# Shaping a minibinder against flagellar FliJ

Our target is the flagellar protein FliJ from Echinimonadaceae: MANIKQLEMIVKLREEAETKAAQLMEQAHQAFADQEQQLNTLRRYRNDYLQKLTQQGGEGLSGQSFTQYQQFVMRLDEALGRAEQSTNIARQVYQQRRQGWLDARAEKRAIEVLIEREQAQQVALQNRREQHQLDEFASRSFIRRSSH

Our starting design is a 94-residue minibinder: MSEEEEEEEKLEEAAEVLEDAAEFLMEKAEESDDGSADADLSRLPAFVDILMILFKFLGADLSEEKKEELVEVIKSLIRRFRRKLRRRRRRRRR

Computed backbone of the complex, before any changes:
């Protein structure tokens, strides 16, 4: 078993890794939130546009005007599809970073448990040594007194 | 159709979508009376946001040269929108 000082150095390295993983997770979370906001902005714009188109359609659209609107909506839906895919990818990256942070935290905790166990073992060994020394001292004192 | 003709067609289609979106947003801004103190100012940022989001996704497959052409289209549309907002403020102040 590595001594406590070696384990404590490992914990510090694992703490640095946990902090880095947390930073990557936070960056990915912000990227996902930004992408989700962009997607929602496009969705609102599309809905507003279609609502106005429906109002104008009741006022008599020509066949050529209708074709132009259909081409525009198709291109807008293409942009939305790409935005949805980008949002899904960003979500997946965030989830991967979150799992990486959880793993780093668990690895640090595993070493902390080893330190706790080694500390308890060291305390138990010290207590046994001190009790043995006290027993030896008491035995030697009785022998010397009895020899007077 | 050659790859150059396909890219040029994609550029023209993306520019048309940007222009159509800008016209829609300008028309909506003109119709909006709302009276809200922040309506004009928030509409310019929203206008820019929508155009930049559309640029991001519609221009993704274009060369850097064609992307720069789209950026120039967007800049022109932003200037037109700002002029429309200034004209609306002048009419309200009579």
């Amino acid at each position: 078993m590595a001594n406590i000082k070696q384990l404590e150095m490992i914990v510090k390295l694992r703490e640095e890794a946990e902090t880095k993983a947390a930073q990557l997770m936070e960056q990915a979370h912000q990227a996902f939130a930004d992408q989700e906001q962009q997607l929602n902005t496009l969705r609102r714009y599309r809905n507003d546009y279609l609502q106005k188109l429906t109002q104008q359609g009741g006022e008599g659209l020509s066949g050529q005007s209708f074709t132009q609107y259909q081409q525009f909506v198709m291109r807008l839906d293409e942009a939305l599809g790409r935005a949805e895919q980008s949002t899904n990818i960003a979500r997946q990256v965030y989830q991967q970073r979150r799992q990486g942070w959880l793993d780093a935290r668990a690895e640090k905790r595993a070493i902390e448990v080893l330190i706790e166990r080694e500390q308890a073992q060291q305390v138990a060994l010290q207590n046994r040594r001190e009790q043995h020394q006290l027993d030896e001292f008491a035995s030697r004192s009785f022998i010397r007194r009895s020899s007077h | 159709m050659s790859e150059e003709e396909e890219e040029e067609e994609k550029l023209e289609e993306a520019a048309e979508v940007l222009e159509d979106a800008a016209e829609f947003l300008m028309e909506k801004a003109e119709e909006s009376d709302d009276g809200s103190a922040d309506a004009d100012l928030s509409r310019l940022p929203a206008f820019v946001d929508i155009l930049m989001i559309l640029f991001k996704f519609l221009g993704a497959d274009l060369s850097e040269e064609k992307k720069e052409e789209l950026v120039e289209v967007i800049k022109s549309l932003i200037r037109r929108f700002r002029r429309k907002l200034r004209r609306r403020r002048r009419r309200r102040r009579r």

The site is helical. One stretch of the target presents Q35, Q38, T41, L42, Y45, D48, Y49 and K52, and another presents F72, R75, A79, R82, A83 and S86. The binder meets them mainly with its first two helices.

Every structure you will meet is generated by a model, and every binding effect is predicted from those structures rather than measured. Each candidate is made from, and compared with, the best design so far, which we call the incumbent.

## E27→Q, K56→L and A60→R

In the binder, E27 forms a salt bridge with target K52, K56 hydrogen-bonds to target Q35 and Q38, and A60 grazes target R82.

This candidate is predicted to bind far more loosely, and the model cannot place it reliably. Lost polar partnerships could be responsible, as could a new positive charge near target R82.

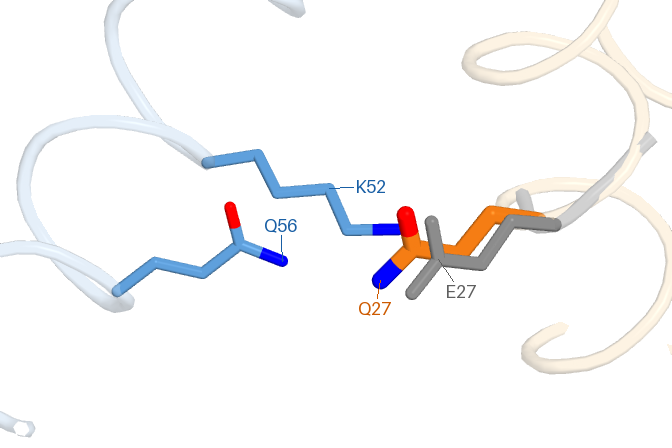
Binder E27→Q, laid onto the incumbent's pose near target K52 and Q56, with the old side chain gray, the new one orange and target residues blue. The close-ups each come from a single predicted structure, whose polar contacts are dashed; the description keeps to bonds found in a majority of the models.

## L25→V and I53→V

Binder L25 rests on target Y45, while I53 sits against target Q38, T41 and L42.

The computed verdict is weakened binding. V25 hardly reaches target Y45, V53 loses target T41, and binder A21 leaves target F72. Valine is probably too short for one or both positions.

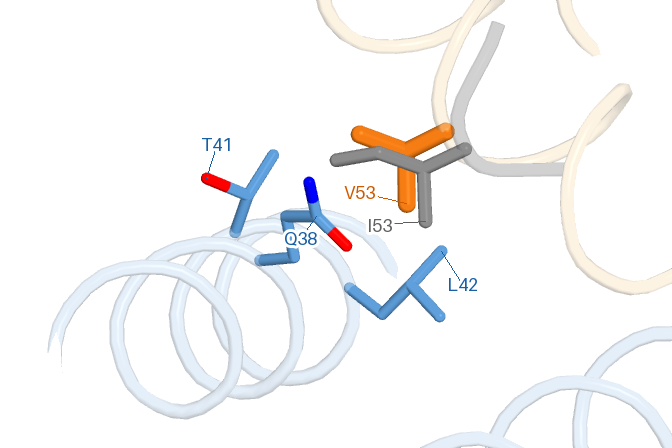
Binder I53→V with target Q38, T41 and L42.

## A21→W, E27→D and F57→Q

Binder A21 touches target F72, and E27 pairs with target K52. F57 lies across target A79, R82, A83 and S86, with a backbone hydrogen bond to R82.

These mutations are predicted to destabilize the complex severely, and no dependable pose emerges. Tryptophan may crowd alanine's space, and glutamine may poorly replace a broad hydrophobic ring.

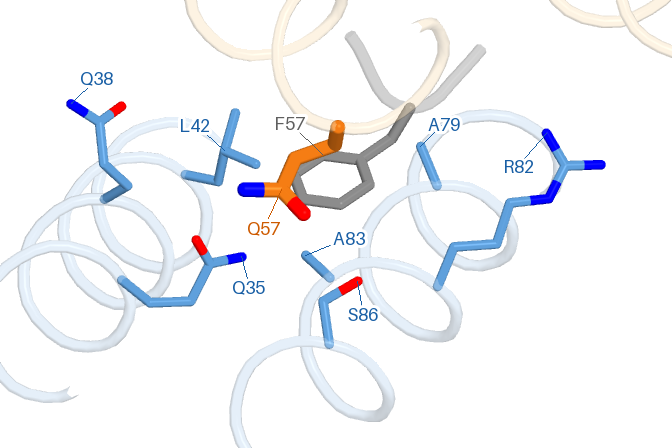
Binder F57→Q with target residues including A79, R82, A83 and S86.

## D20→W and F24→M

Binder D20 leans on target F72, and F24 spans target Y45, D48, Y49 and K52.

Predicted affinity worsens. W20 reaches target Q68, Q71, F72 and R75, but M24 holds only target Y49 and Y69, and binder E27 stops packing against target K52. The tryptophan's wider reach apparently cannot replace the packing around the phenylalanine.

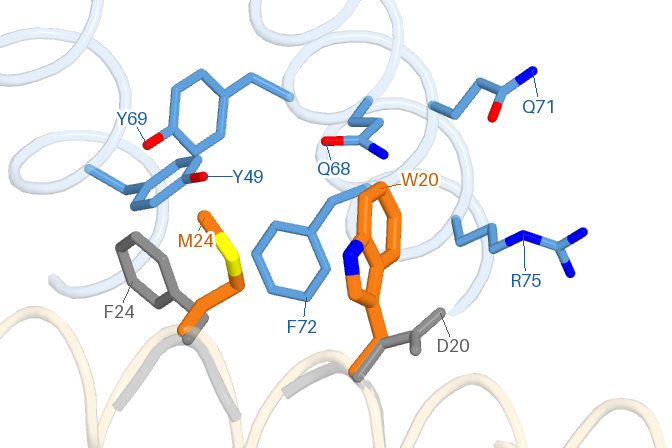
Binder F24→M and D20→W near target Y49, Y69, F72 and R75, with the old binder laid onto the new pose.

## E31→Q, I53→V and K56→V

Binder E31 makes a salt bridge to target K52. I53 covers target Q38, T41 and L42, beside K56 and its hydrogen bonds to target Q35 and Q38.

The model expects a far less potent binder and finds no convincing placement. Shortening I53 while removing polar partners on both helices may be too much together.

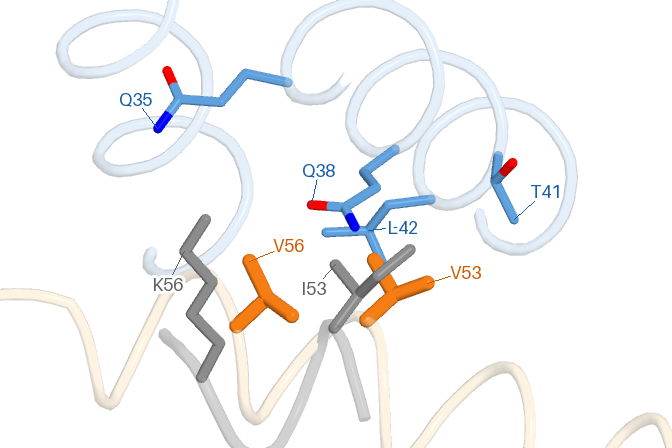
Binder I53→V and K56→V with target Q35, Q38, T41 and L42.

## E31→Y, L54→K and D61→N

Binder E31 and D61 form salt bridges with target K52 and R82, respectively, and L54 nestles against target L42.

Binding is predicted to be much looser, with the pose unresolved. One suspect is lysine's charge against a hydrophobic leucine, though both acids disappear too.

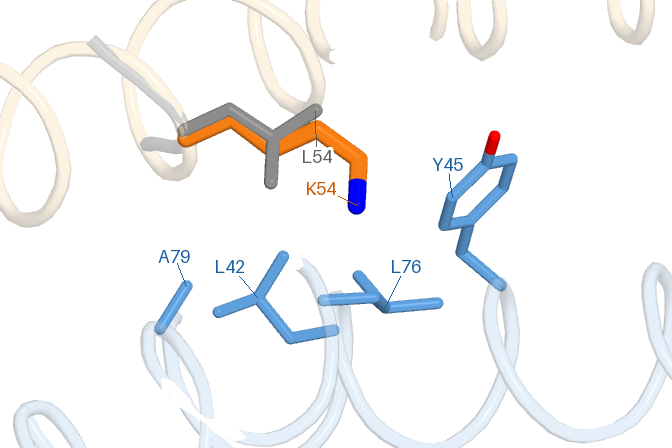
Binder L54→K, laid onto the incumbent's pose near target L42, Y45, L76 and A79.

## V17→Y, F24→Y and F57→I

Binder V17 contacts target F72 and R75. F24 lies on the target surface around Y45 and Y49, and F57 on that around A79 and A83.

The prediction is sharply weakened binding, without a trustworthy pose. The new residues are still good at packing in general, so shape may matter here, but we cannot single out a mutation.

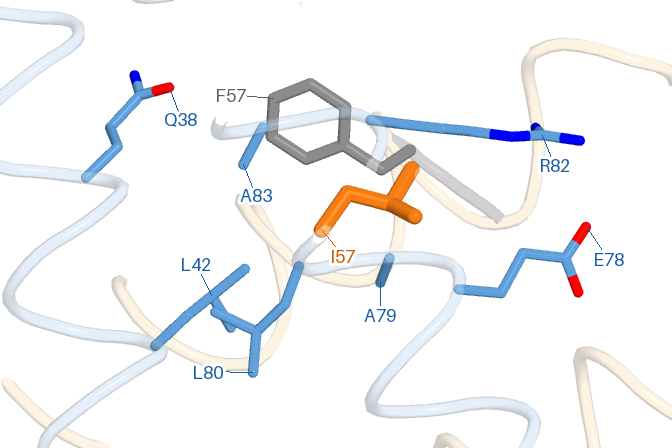
Binder F57→I, laid onto the incumbent's pose near target L42, A79, R82 and A83.

## K28→M, A46→Y and I50→V

Binder K28 forms a salt bridge with target D48, A46 has no lasting contact, and I50 touches target Y45.

This set is predicted to stabilize the complex, and it becomes the incumbent. Y46 packs against target T41, R44 and Y45, and hydrogen-bonds to target D48 and the backbone of Y45. V50 keeps its predecessor's contact, M28 only brushes target D48, and binder E27 lets go of target K52.

Tyrosine offers a ring for packing and a hydroxyl for hydrogen bonding, which suits this mixed surface. It is the likeliest contributor, although it is not tested alone.

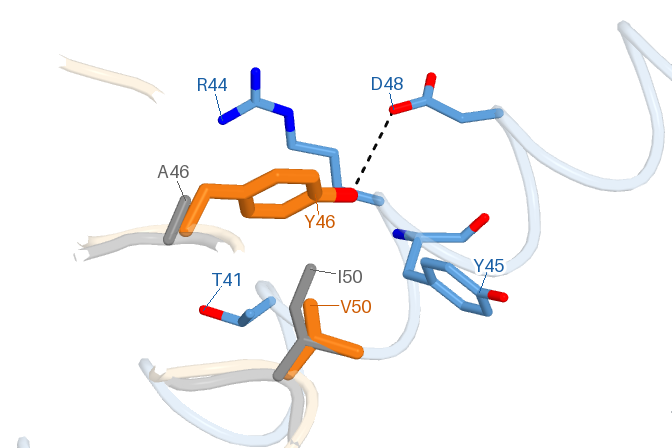
Binder A46→Y and I50→V with target T41, R44, Y45 and D48.

## M28→L, Y46→K and V71→I

Binder M28 brushes target D48, Y46 engages the target patch from T41 to D48, and V71, on the third helix, has no lasting contact.

Predicted affinity falls steeply. None of the new residues holds the target, although binder E27 regains its salt bridge to target K52. Losing the tyrosine's packing and hydrogen bonds is the natural explanation.

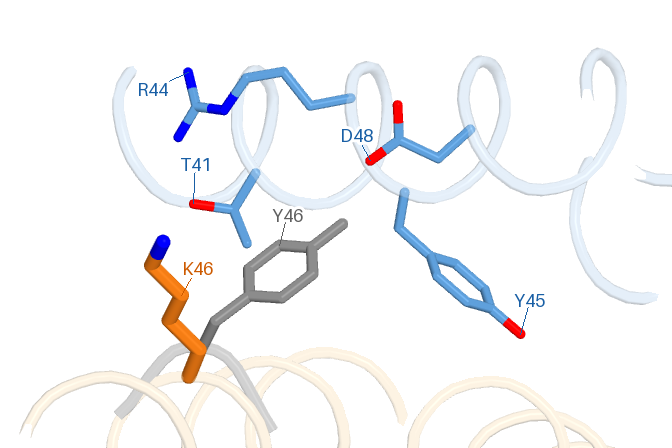
Binder Y46→K with target T41, R44, Y45 and D48.

## K10→R and D61→E

Binder K10 makes no consistent contact, while D61 pairs with target R82.

We get about equal predicted potency, so the incumbent stays. Neither R10 nor E61 engages the target steadily, which suggests that this salt bridge contributes little.

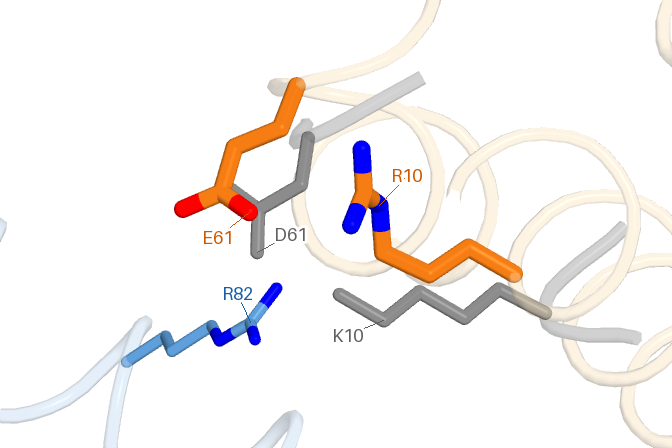
Binder D61→E and K10→R, shown with target R82.

## M28→Y, E31→Q and Y46→T

Binder M28 lightly touches target D48, E31 pairs with target K52, and Y46 packs and hydrogen-bonds around target Y45.

The candidate is predicted to bind far more loosely. T46 has no steady partner, Y28 and Q31 merely skim target K52, and binder F24 loses target D48. Binder D40 gains a salt bridge to target R44, and binder L41 meets target D48, but these apparently cannot compensate. Losing Y46 again looks costly, though position 28 changes both times too.

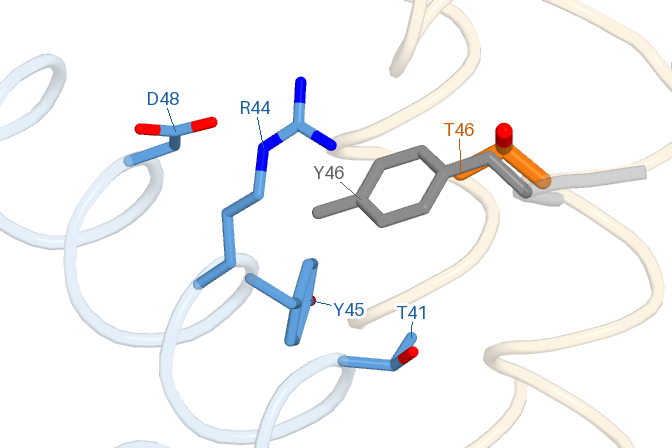
Binder Y46→T with target T41, R44, Y45 and D48.

## A37→E and D40→Q

Binder A37 and D40, on the second helix, have no regular target partners.

Computed binding is essentially unchanged, and we keep the incumbent. E37 and Q40 stay clear of the target too, presumably explaining why these charge changes matter so little.

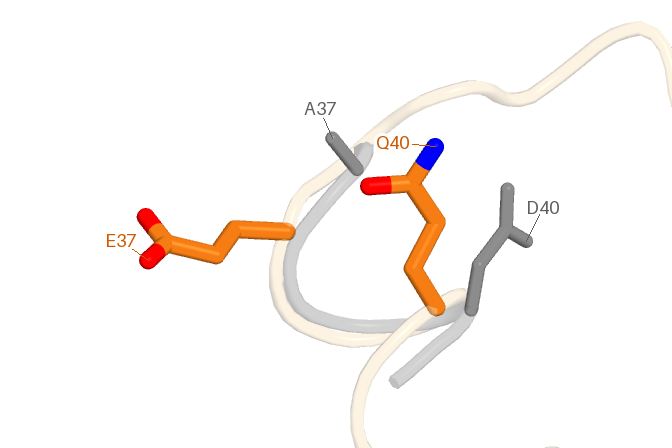
Binder A37→E and D40→Q, with no target residue near enough to draw.

## M28→F and I53→Q

Binder M28 sits at the edge of target D48, and I53 against target Q38, T41 and L42.

The pair is predicted to destabilize the complex greatly. F28 just reaches target K52, Q53 loses target T41, and binder F57 trades target S86 for L42. A polar amide probably suits this spot less well than isoleucine, though F28 may share the blame.

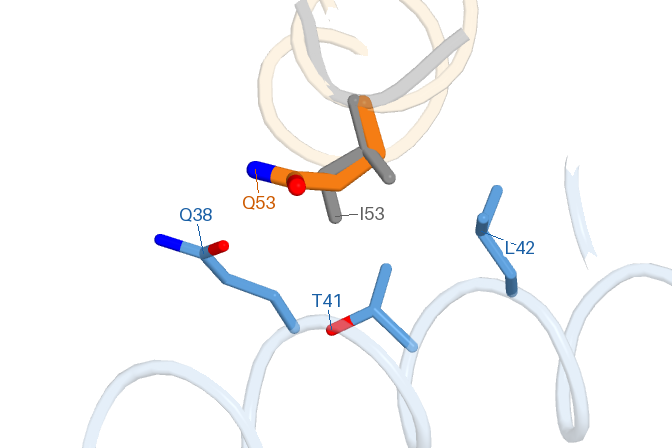
Binder I53→Q with target Q38, T41 and L42.

## V17→F, E27→I and I53→H

Binder V17 rests on target F72 and R75, E27 now lacks a steady partner, and I53 meets target Q38, T41 and L42.

Modelled affinity declines. F17 adds target L76, I27 stays unengaged, H53 keeps isoleucine's partners, and binder A21 gains a backbone hydrogen bond to target Y45. However, binder F57 loses target A79 and S86, and L58 also loses target A79. The new rings may be nudging the second helix out of place.

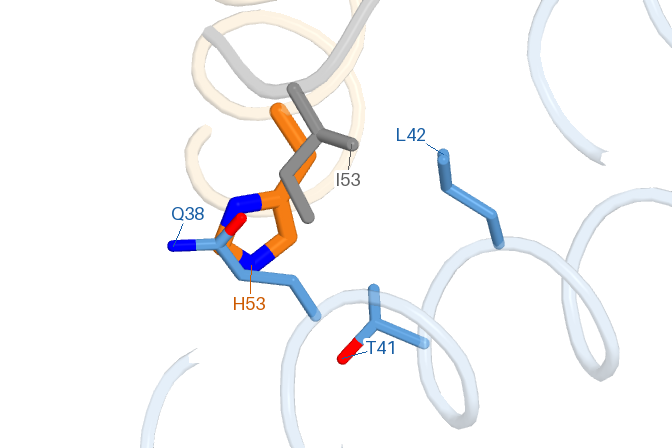
Binder I53→H with target Q38, T41 and L42.

## A21→Q and K56→M

Binder A21 sits against target F72, and K56 hydrogen-bonds to target Q35 and Q38.

The prediction is a much less potent binder. Q21 keeps target F72 and hydrogen-bonds to target Y45, but M56 disengages. Binder V17, D20 and L54 lose target R75, F72 and L42, respectively. Glutamine may wedge the surfaces apart, and methionine cannot supply lysine's hydrogen bonds.

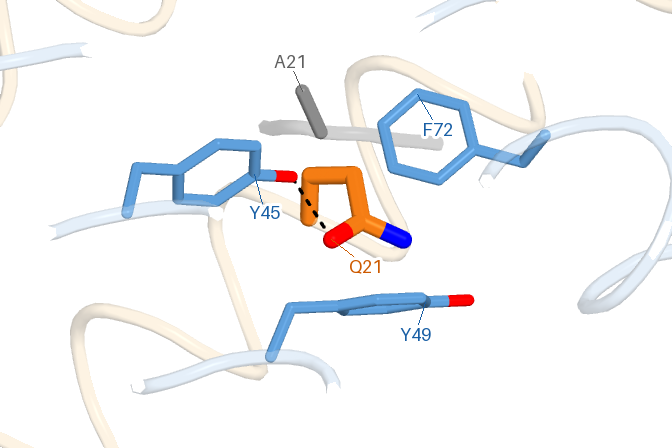
Binder A21→Q with target Y45, Y49 and F72.

## A14→I and P45→K

Neither binder A14, on the first helix, nor P45, on the second, touches the target consistently.

This candidate is predicted to bind more tightly and becomes the incumbent. I14 has no steady contact, and K45 only grazes target Q37. Binder L58 gains target E78, while K10 approaches the like-charged target R82. These contacts hardly explain the gain; replacing proline might steady the helix, or isoleucine might improve internal packing.

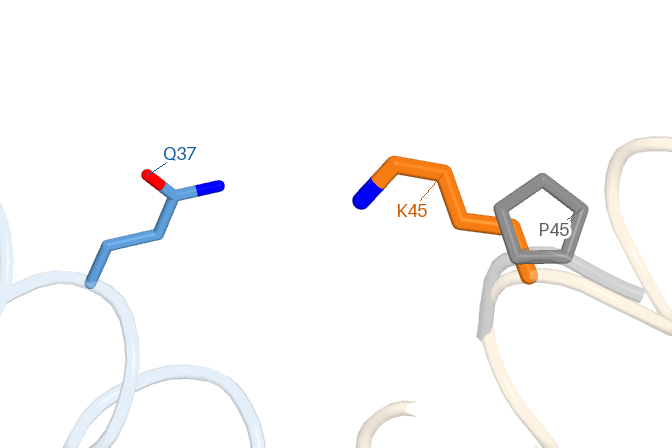
Binder P45→K with target Q37.

## K10→R and G35→T

Binder K10 lies near target R82, while G35, in a loop, has no lasting contact.

Predicted binding is about level, so the incumbent remains. R10 forms a salt bridge with target E78 but sits near target R75 and R82, so attraction and repulsion may cancel. T35 stays unengaged.

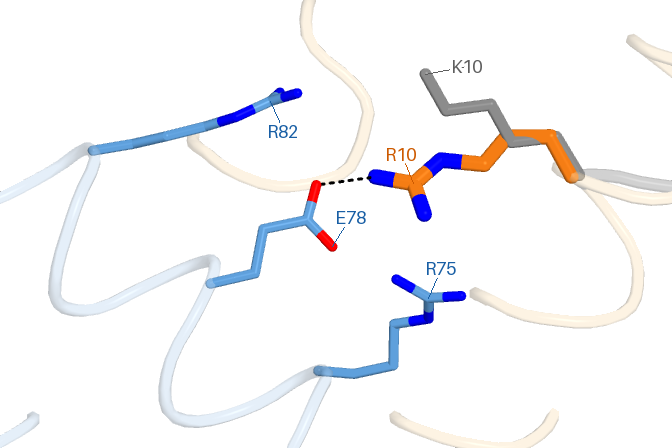
Binder K10→R with target R75, E78 and R82.

## E31→D, S42→G and R88→V

Binder E31 pairs with target K52, while S42 and R88 have no regular partners.

Computed stability of the complex hardly changes, and the incumbent stands. D31 preserves the salt bridge, so the shorter acid seems sufficient, and G42 and V88 make no steady contact. Binder D61 loses its bridge to target R82, again at little apparent cost.

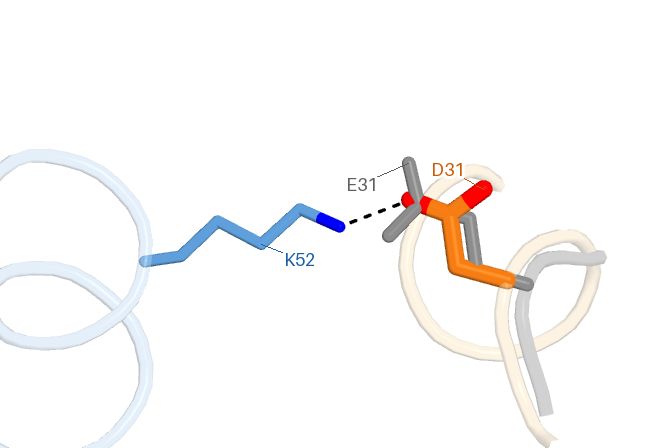
Binder E31→D with target K52.

## The final design

The best design overall carries A14→I, K28→M, P45→K, A46→Y and I50→V. It is predicted to bind far better than the start, with a confidently modelled interface.

Here is its sequence: MSEEEEEEEKLEEIAEVLEDAAEFLMEMAEESDDGSADADLSRLKYFVDVLMILFKFLGADLSEEKKEELVEVIKSLIRRFRRKLRRRRRRRRR

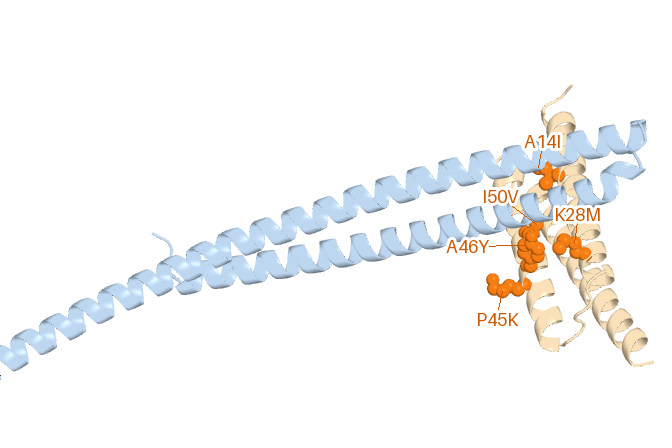
The final complex, with the target pale blue, the binder pale orange and side chains that differ from the start as orange spheres.

## What this target wants

Most mutations come in groups, so advice on single positions is inference. The predictions favor a binder that surrounds target Y45, using aromatic F24 and Y46 and aliphatic L25 and V50. Y46 also hydrogen-bonds to target D48.

Further along the binder's second helix, they favor hydrophobic I53 and L54 against target L42, the ring of F57 over target A79 and A83, and K56 as a hydrogen-bond donor to target Q35 and Q38. On the first helix, they favor compact V17 and A21 at target F72, methionine at 28, and either acid at 31 facing target K52. Binder I14 and K45 are favored as a pair, for unclear reasons.

The predictions argue against giving up the binder's rings at 24, 46 and 57, enlarging A21, making position 53 shorter or polar, putting a charge at 54, or making position 56 hydrophobic. The salt bridges from binder E27 and D61 appear dispensable, and a new contact seems to offer little when established packing is lost with it.